# Substitutions in a minibinder against an Aspergillus fungal N-terminal domain-containing protein

The target was a fungal N-terminal domain-containing protein from Aspergillus.

Target sequence: MSDSTGNMPNYNEILSQISVNLNNALNTFGASSRQYQTVLEILKDCLRRIDRDQDHKPQALDADTLSLAMGFLEIGNTASA

Starting binder sequence: PSEIIKKLKEQAGETAEIIIAQIAKFVDNGQLEDAAKIAKKFANRFERRGRYENAEILRLVLEEVLEMMRQ

Predicted starting complex, target first:
């Protein structure tokens, strides 16, 4: 099987992994924890990189995967804890 | 065809800007139904959380996507 993508990151898999890490950190340490906030910054950086990389080689993103990951962005902004 | 959405992204705060950038990619790919679903979901979440400026921007993005779908 020939692979024409070179070393393009698989963003659907990366977002899924980050979402799992965020969910685990949320359940274990809470939304205000340093552990959760660190992974949240990784998500933000990943989303910004996806935006830049897609300008010259669009990659199909799974809407459900993306929407789930982006949902974590709001948890820390209005947390009652 | 997404210039209105691009300008709305520039007006948004950090979190909404990230979300709108991804919505714009779905629009550019022709995935208008997915773009609308995401815009509606996050507009509702911003409103429930008291982020009314972000909610308004996301509602304007949603209206633009819905207008594209009607053509």
């Amino acid at each position: 099987m020939s692979d024409s993508t070179g070393n393009m990151p698989n963003y659907n898999e990366i977002l899924s992994q980050i979402s799992v890490n965020l969910n685990n950190a949320l359940n274990t340490f809470g939304a205000s924890s340093r552990q959760y906030q660190t992974v949240l910054e990784i998500l933000k950086d990943c989303l910004r990189r996806i935006d830049r990389d897609q300008d010259h080689k669009p990659q199909a993103l799974d809407a459900d995967t993306l929407s789930l990951a982006m949902g974590f962005l709001e948890i820390g902004n209005t947390a009652s804890a | 065809p997404s210039e209105i959405i691009k300008k709305l992204k520039e007006q948004a705060g950090e979190t909404a800007e990230i979300i709108i950038a991804q919505i714009a990619k779905f629009v550019d790919n022709g995935q208008l139904e997915d773009a609308a679903k995401i815009a509606k979901k996050f507009a509702n979440r911003f409103e429930r959380r008291g982020r009314y400026e972000n909610a308004e921007i996301l509602r304007l993005v949603l209206e633009e996507v819905l207008e594209m779908m009607r053509q």

All structures were computed, and whether binding rose or fell was a prediction that no experiment checked.

## Trial 1: E to G at binder position 14, K to L at 25, F to Y at 26, R to E at 45

Predicted affinity decreased sharply relative to the starting design, which remained the parent. The variant could not be placed reliably on the target. In the parent, binder E14 and K25 on helix 2 formed salt bridges with target R48 and D55, respectively, while binder R45 on helix 3 hydrogen-bonded to the backbone of target G71. Their replacements lacked the chemistry for those bonds, a plausible cause of the decline.

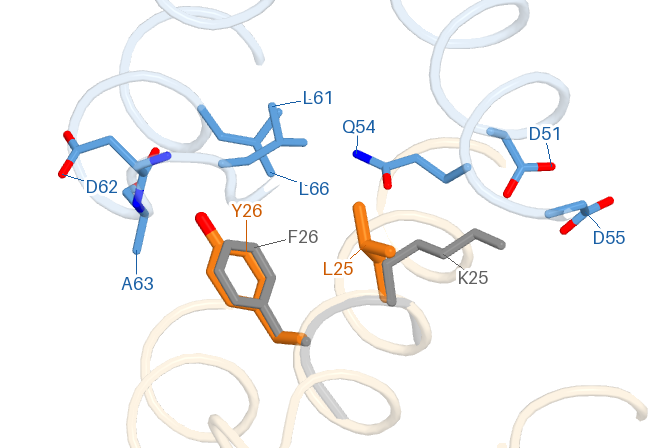
K to L at position 25 and F to Y at 26, laid onto the parent's pose, with old side chains gray, new ones orange and target residues, including D51, D55 and L66, blue. In every panel, a dashed line is a polar contact in that particular model; the text counts only contacts that most of the models share.

## Trial 2: K to H at position 25, F to A at 42, F to I at 46, R to E at 51

This variant underperformed the parent in silico. Binder H25 hydrogen-bonded to target D51 but lacked the bridge to target D55, and binder E51 lost the loop's contacts with target N77 and T78. On helix 3, I46 still lay against target E74, whereas A42 gave up the ring's packing on target M70 and G71. Uncovering that methionine may have contributed.

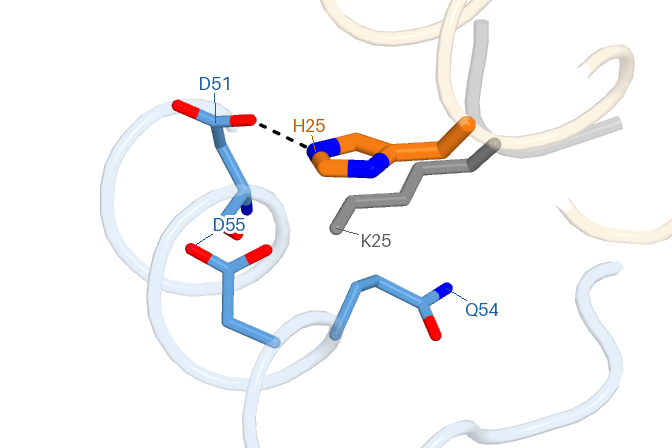
K to H at position 25, beside target D51, Q54 and D55.

## Trial 3: Q to L at position 22, K to G at 41, R to S at 51

Predicted affinity increased, and the variant became the parent. Binder Q22 had hydrogen-bonded to the backbone of target L47 while lying among target L47, L66 and M70. Leucine gave up the bond, kept the packing and also reached target I50 and D51.

A nonpolar side chain probably suited this largely hydrophobic patch, though the substitution was not tested alone. Binder G41 and S51 made no stable contacts, so the gain came despite lost hydrogen bonds to target S67 and N77.

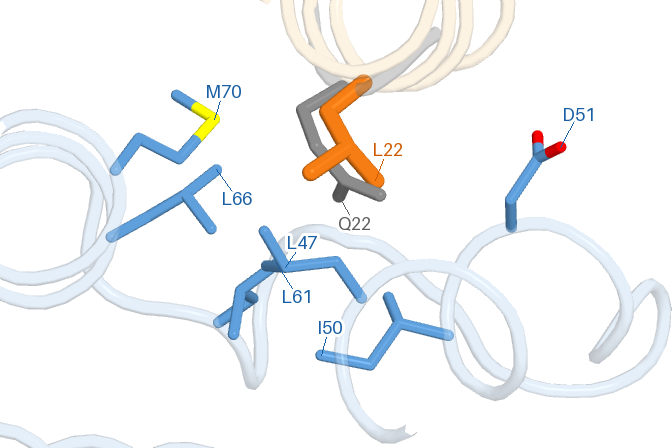
Q to L at position 22, among target L47, I50, L66 and M70.

## Trial 4: P to S at position 1, N to K at 29, S to R at 51, L to Y at 62

The combination outperformed the parent in silico and was carried forward. Binder K29, on helix 2, stayed against target P58 and exchanged packing on target Q59 for a hydrogen bond to its backbone. Nearby, binder K25 gained salt bridges with target D51 and D55, which may have helped. The restored binder R51 only grazed target N77 and T78, and binder S1 and Y62 had no lasting contacts.

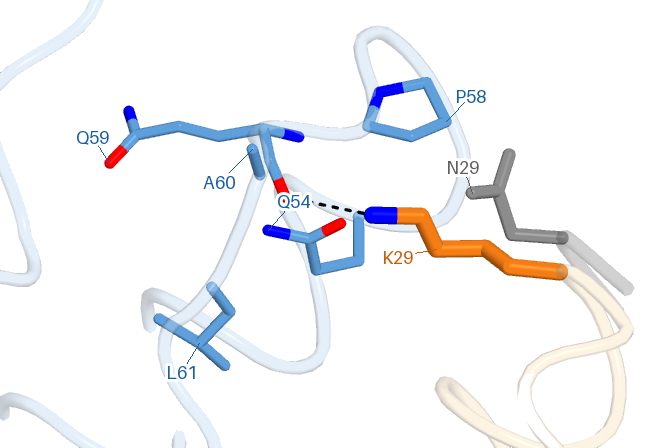
N to K at position 29, near target P58 and Q59.

## Trial 5: E to D at position 14, I to V at 19, R to L at 49

These substitutions decreased predicted affinity. The shorter binder D14 scarcely reached target R48, where glutamate had made a salt bridge. Binder L49, on helix 3, still packed against target E74 but could not pair with its charge. Binder V19 kept contact with target M70, while binder L22 lost it. The missing charge pairs were a likely cost.

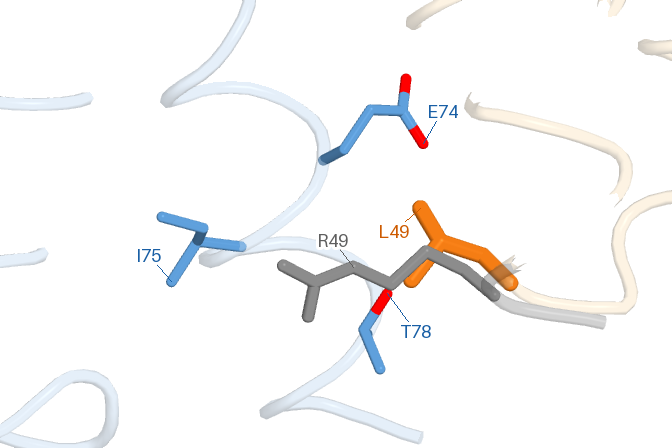
R to L at position 49, with target E74, I75 and T78.

## Trial 6: A to Y at position 21, D to M at 34, F to S at 42, R to K at 49

In silico, the variant underperformed by a wide margin. No trustworthy binding geometry emerged, leaving only the parent's contacts as a guide. There, binder F42 covered target S67, M70 and G71, which a small polar serine could hardly match. Added bulk at binder positions 21 and 34, beside target D51 and A63, or altered pairing with target E74 could also have mattered.

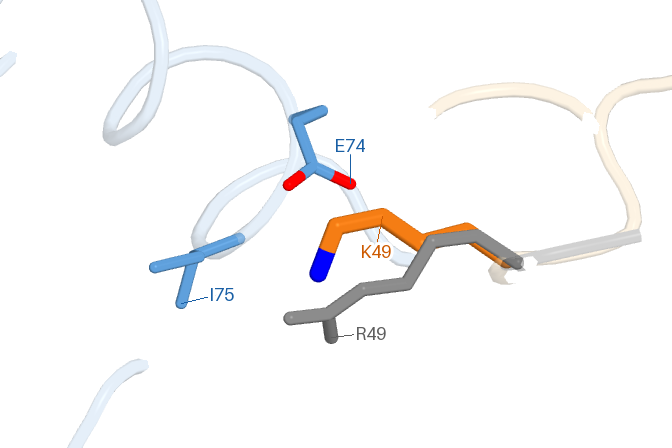
R to K at position 49, superimposed on the parent's pose beside target E74 and I75.

## Trial 7: E to F at position 14, L to M at 22, K to Y at 37, R to G at 51

Predicted affinity decreased. Binder M22 touched the same residues as leucine, so the clearer changes lay elsewhere. Binder F14 rested on target K44 and R48 without a salt bridge, and binder Y37 replaced the bridge to target D64 with a hydrogen bond. Binder G51 lost only faint contacts, but the bridge from binder R49 to target E74 also disappeared. Poorer charge pairing again seemed a reasonable explanation.

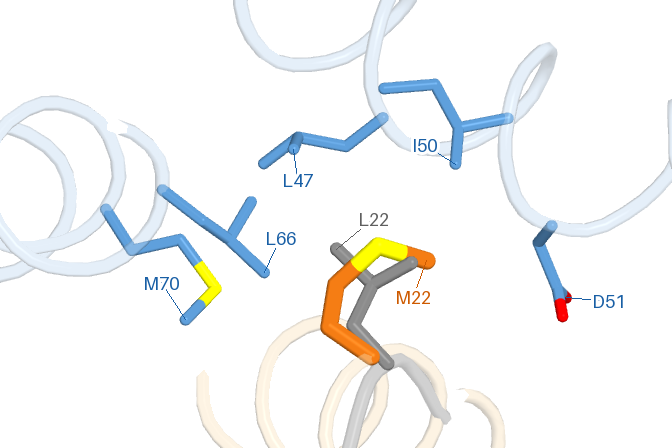
L to M at position 22, surrounded by target L47, I50, D51, L66 and M70.

## Trial 8: K to R at position 25, K to L at 37, F to M at 42, F to Y at 46

A large decrease in predicted affinity followed. Binder R25 kept the bridges to target D51 and D55, and binder Y46 stayed on target E74. However, binder L37 lost the bridge to target D64, and binder M42 retained target M70 but left target S67 and G71. These losses may have mattered, though with new contacts appearing elsewhere, the size of the drop was not fully explained.

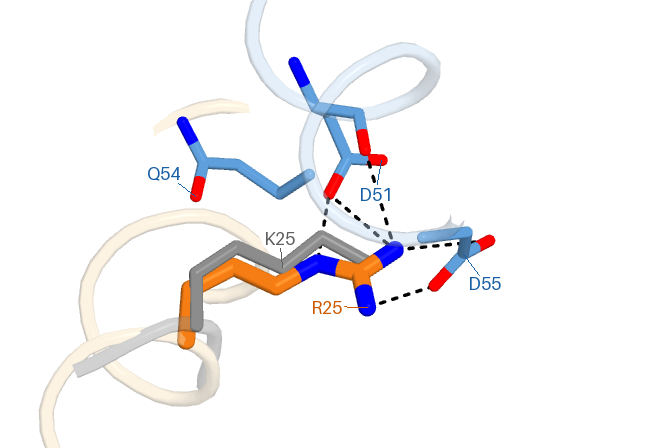
K to R at position 25, next to target D51, Q54 and D55.

## Trial 9: G to D at position 13, Q to E at 31, K to R at 37, G to K at 41

This design outperformed the parent in silico and replaced it. On helix 3, R37 preserved the bridge to target D64, and the restored K41 packed against target S67. The binder's loop residues D13 and E31 made no stable contacts. Elsewhere, binder E14 added a bridge to target K44 and binder I18 reached target L73, while binder K25 lost its bridge to target D51. A small reseating of helix 2 may have helped, but no single substitution could be credited.

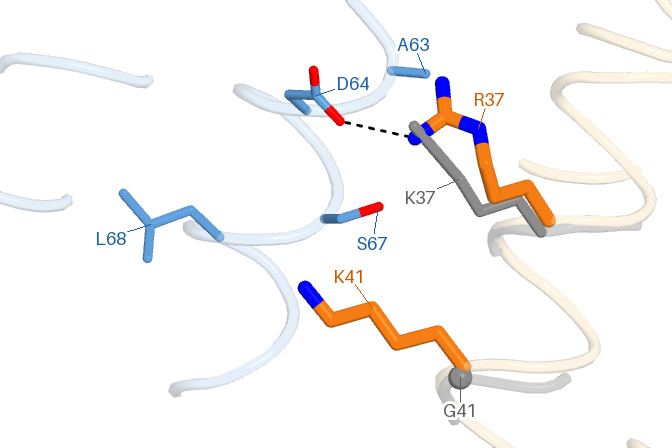
K to R at position 37 and G to K at 41, facing target D64 and S67.

## Trial 10: T to L at position 15, L to F at 22, I to T at 38, R to K at 45

Predicted affinity decreased steeply. Binder L15 and F22 broadened their contacts, but as F22 reached target L61, binder F26 lost that partner, suggesting that the ring crowded its neighbor. Binder T38 kept only a faint touch on target M70. Binder K45 lacked arginine's hydrogen bond to the target G71 backbone and its bridge to target E74, so positive charge alone had not preserved those interactions.

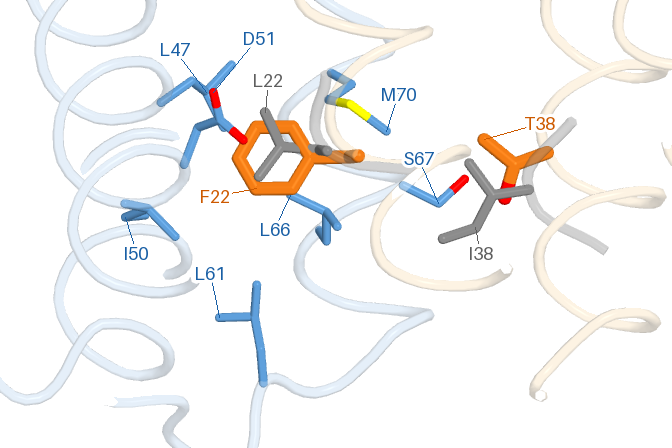
L to F at position 22 and I to T at 38, with target L47, L61, L66 and M70.

## Trial 11: T to E at position 15, I to F at 18, A to L at 43, R to Y at 45

The variant heavily underperformed in silico, and its placement on the target was uncertain. In the parent, binder T15 and I18 both lay against target L73, with I18 also meeting target K44, L47 and R48. A charge and a larger ring may have fitted poorly there. Binder Y45 could not reproduce the bridge to target E74, while position 43 had no contact to lose.

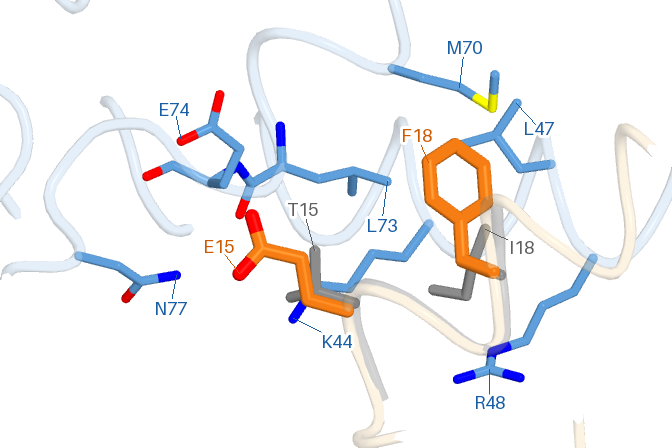
I to F at position 18 and T to E at 15, overlaid on the parent's pose near target K44, L47 and L73.

## Trial 12: E to K at position 3, K to R at 6, E to L at 47

Predicted affinity was essentially unchanged, and the parent was kept. These binder positions, on helices 1 and 3, made no persistent target contact before or after, which probably explained why even a charge reversal was tolerated.

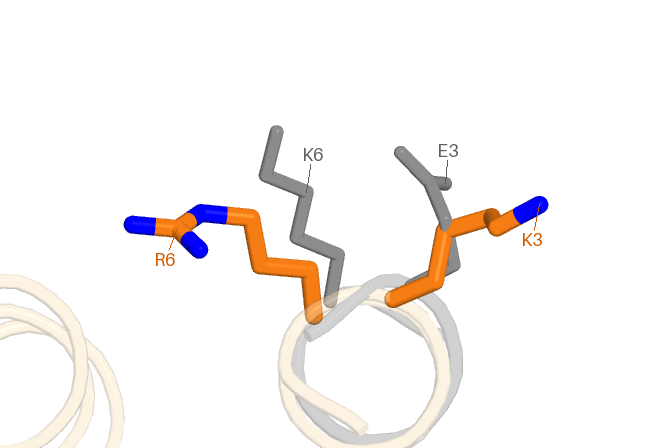
E to K at position 3 and K to R at 6, with no target residue close enough to draw.

## Trial 13: L to A at position 22, K to N at 29, R to L at 45

This set underperformed the parent in silico. Binder A22 retained target M70 but no longer reached target L47, I50 or L66, probably leaving the hydrophobic patch underfilled. Binder L45 lay against target E74 without arginine's polar bonds, and position 29 remained marginal. A new bridge from binder R51 to target E74 apparently did not compensate.

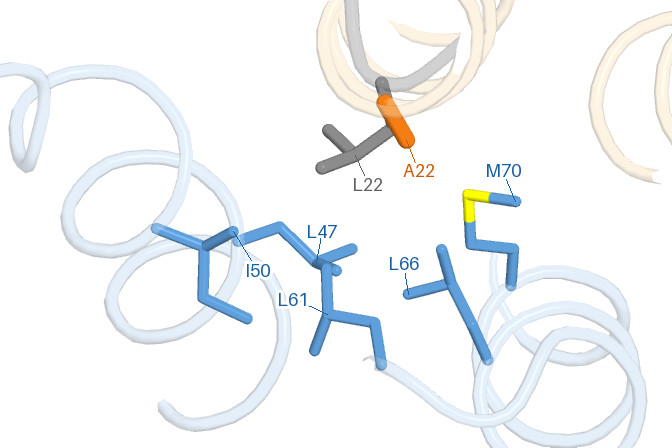
L to A at position 22, opposite target L47, I50, L66 and M70.

## Trial 14: I to Q at position 18, R to W at 37, F to V at 42, R to H at 45

Predicted affinity decreased greatly, and no dependable complex was obtained. Judging from the parent, the substitutions put a polar group beside target L47 and L73, reduced the cover over target M70, and removed the arginines paired with target D64 and E74. Any of these could have contributed.

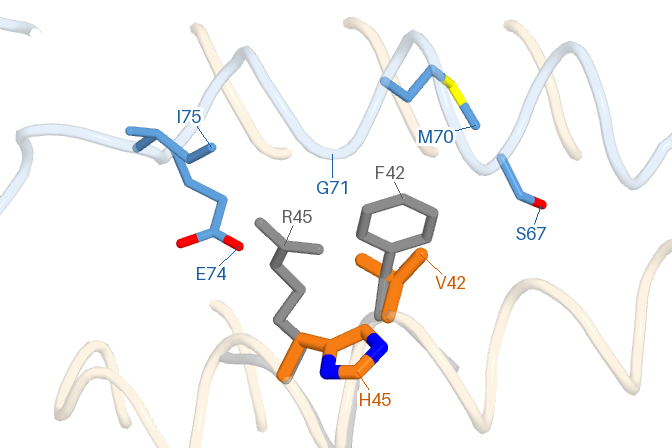
R to H at position 45 and F to V at 42, placed on the parent's pose by target M70, G71 and E74.

## Trial 15: E to K at position 3, A to G at 24, M to L at 68

The variant performed about as well as the parent in silico and was not adopted. None of these binder residues engaged the target in either design, including position 24 on the otherwise closely involved helix 2.

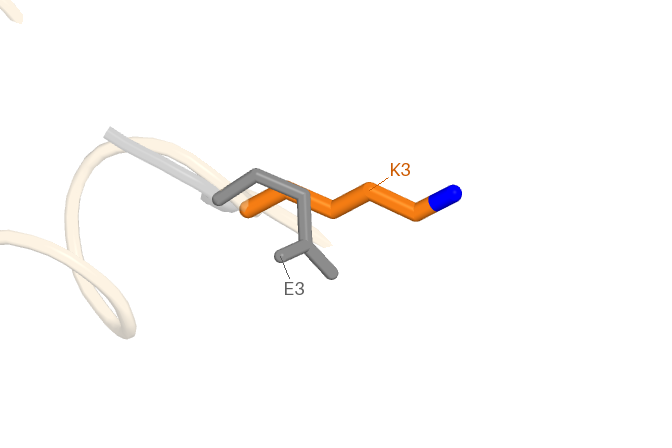
E to K at position 3, too far from the target for any of its residues to be drawn.

## Trial 16: E to D at position 14, I to S at 38, R to H at 51

The result was a large decrease in predicted affinity, which the contacts explained poorly. Binder D14 kept the bridges to target K44 and R48, and binder H51 hydrogen-bonded to target N77. Binder S38 lost light contacts with target A63, L66 and S67, while binder L22 and F26 parted from target I50 and L61, respectively. Binder I38 may have supported the surrounding hydrophobic packing, an inference also consistent with trial 10.

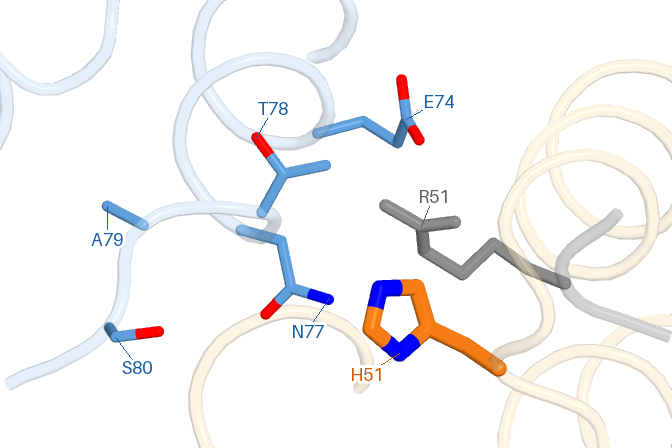
R to H at position 51, near target E74, N77 and T78.

## Trial 17: D to Y at position 34, K to L at 41, G to F at 50

The design underperformed severely in silico, with no reliable bound arrangement. In the parent, binder D34 and K41 rested on target A63 and S67. Tyrosine may have been too large at position 34, or the loop may have needed the flexibility of binder G50, which had no stable target contact. The cause remained unresolved.

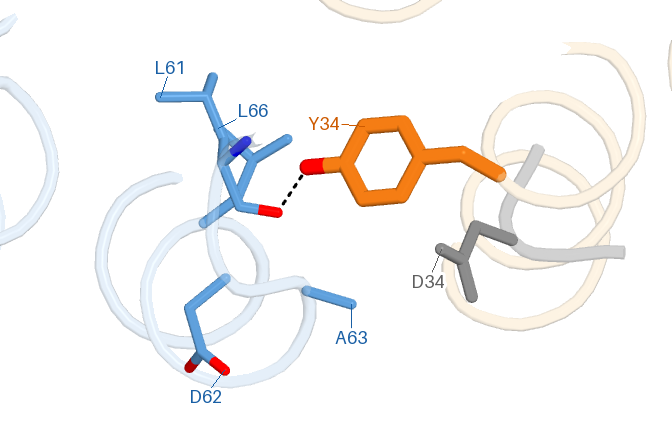
D to Y at position 34, laid onto the parent's pose beside target L61, D62, A63 and L66.

## The resulting design and the target's preferences

The best design came from trial 9 and far outperformed the start in silico. It carried S1, D13, L22, K29, E31, R37 and Y62, with K41 and R51 back at their starting identities.

Final binder sequence: SSEIIKKLKEQADETAEIIIALIAKFVDKGELEDAARIAKKFANRFERRGRYENAEILRLVYEEVLEMMRQ

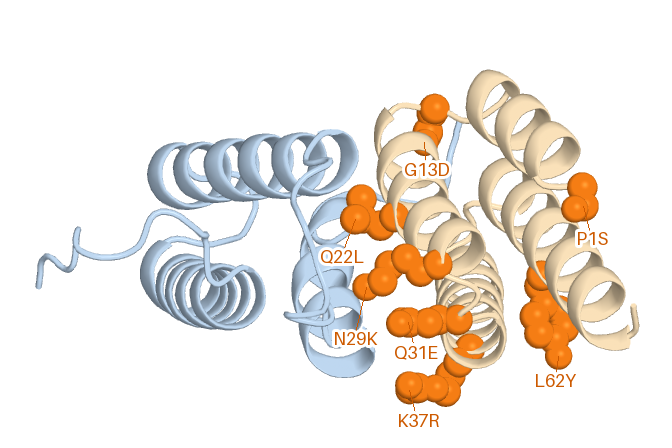
The final complex, with the target pale blue, the binder pale orange and side chains that differ from the start as orange spheres.

The predictions favored a hydrophobic center on binder helices 2 and 3, where I18, I19, L22, F26 and F42 covered a surface that included target L47, I50, L61, L66, M70 and L73. Designs did best with leucine at position 22, phenylalanine at 42 and isoleucine at 38. Because substitutions came in groups, each preference was an inference.

Around that center, the predictions favored long, complementary charged side chains. Binder E14 paired with target K44 and R48, binder E17 with target R48, binder R37 with target D64, and binder R45 and R49 with target E74. Binder K25 and R45 also donated hydrogen bonds to the backbones of target D51 and G71, respectively.

The predictions disfavored designs that shrank or enlarged binder L22, made position 18 or 38 polar, removed the ring at 42, or gave up the charge pairs at 14, 37, 45 or 49. Variants altered only at positions away from the interface brought no predicted gain.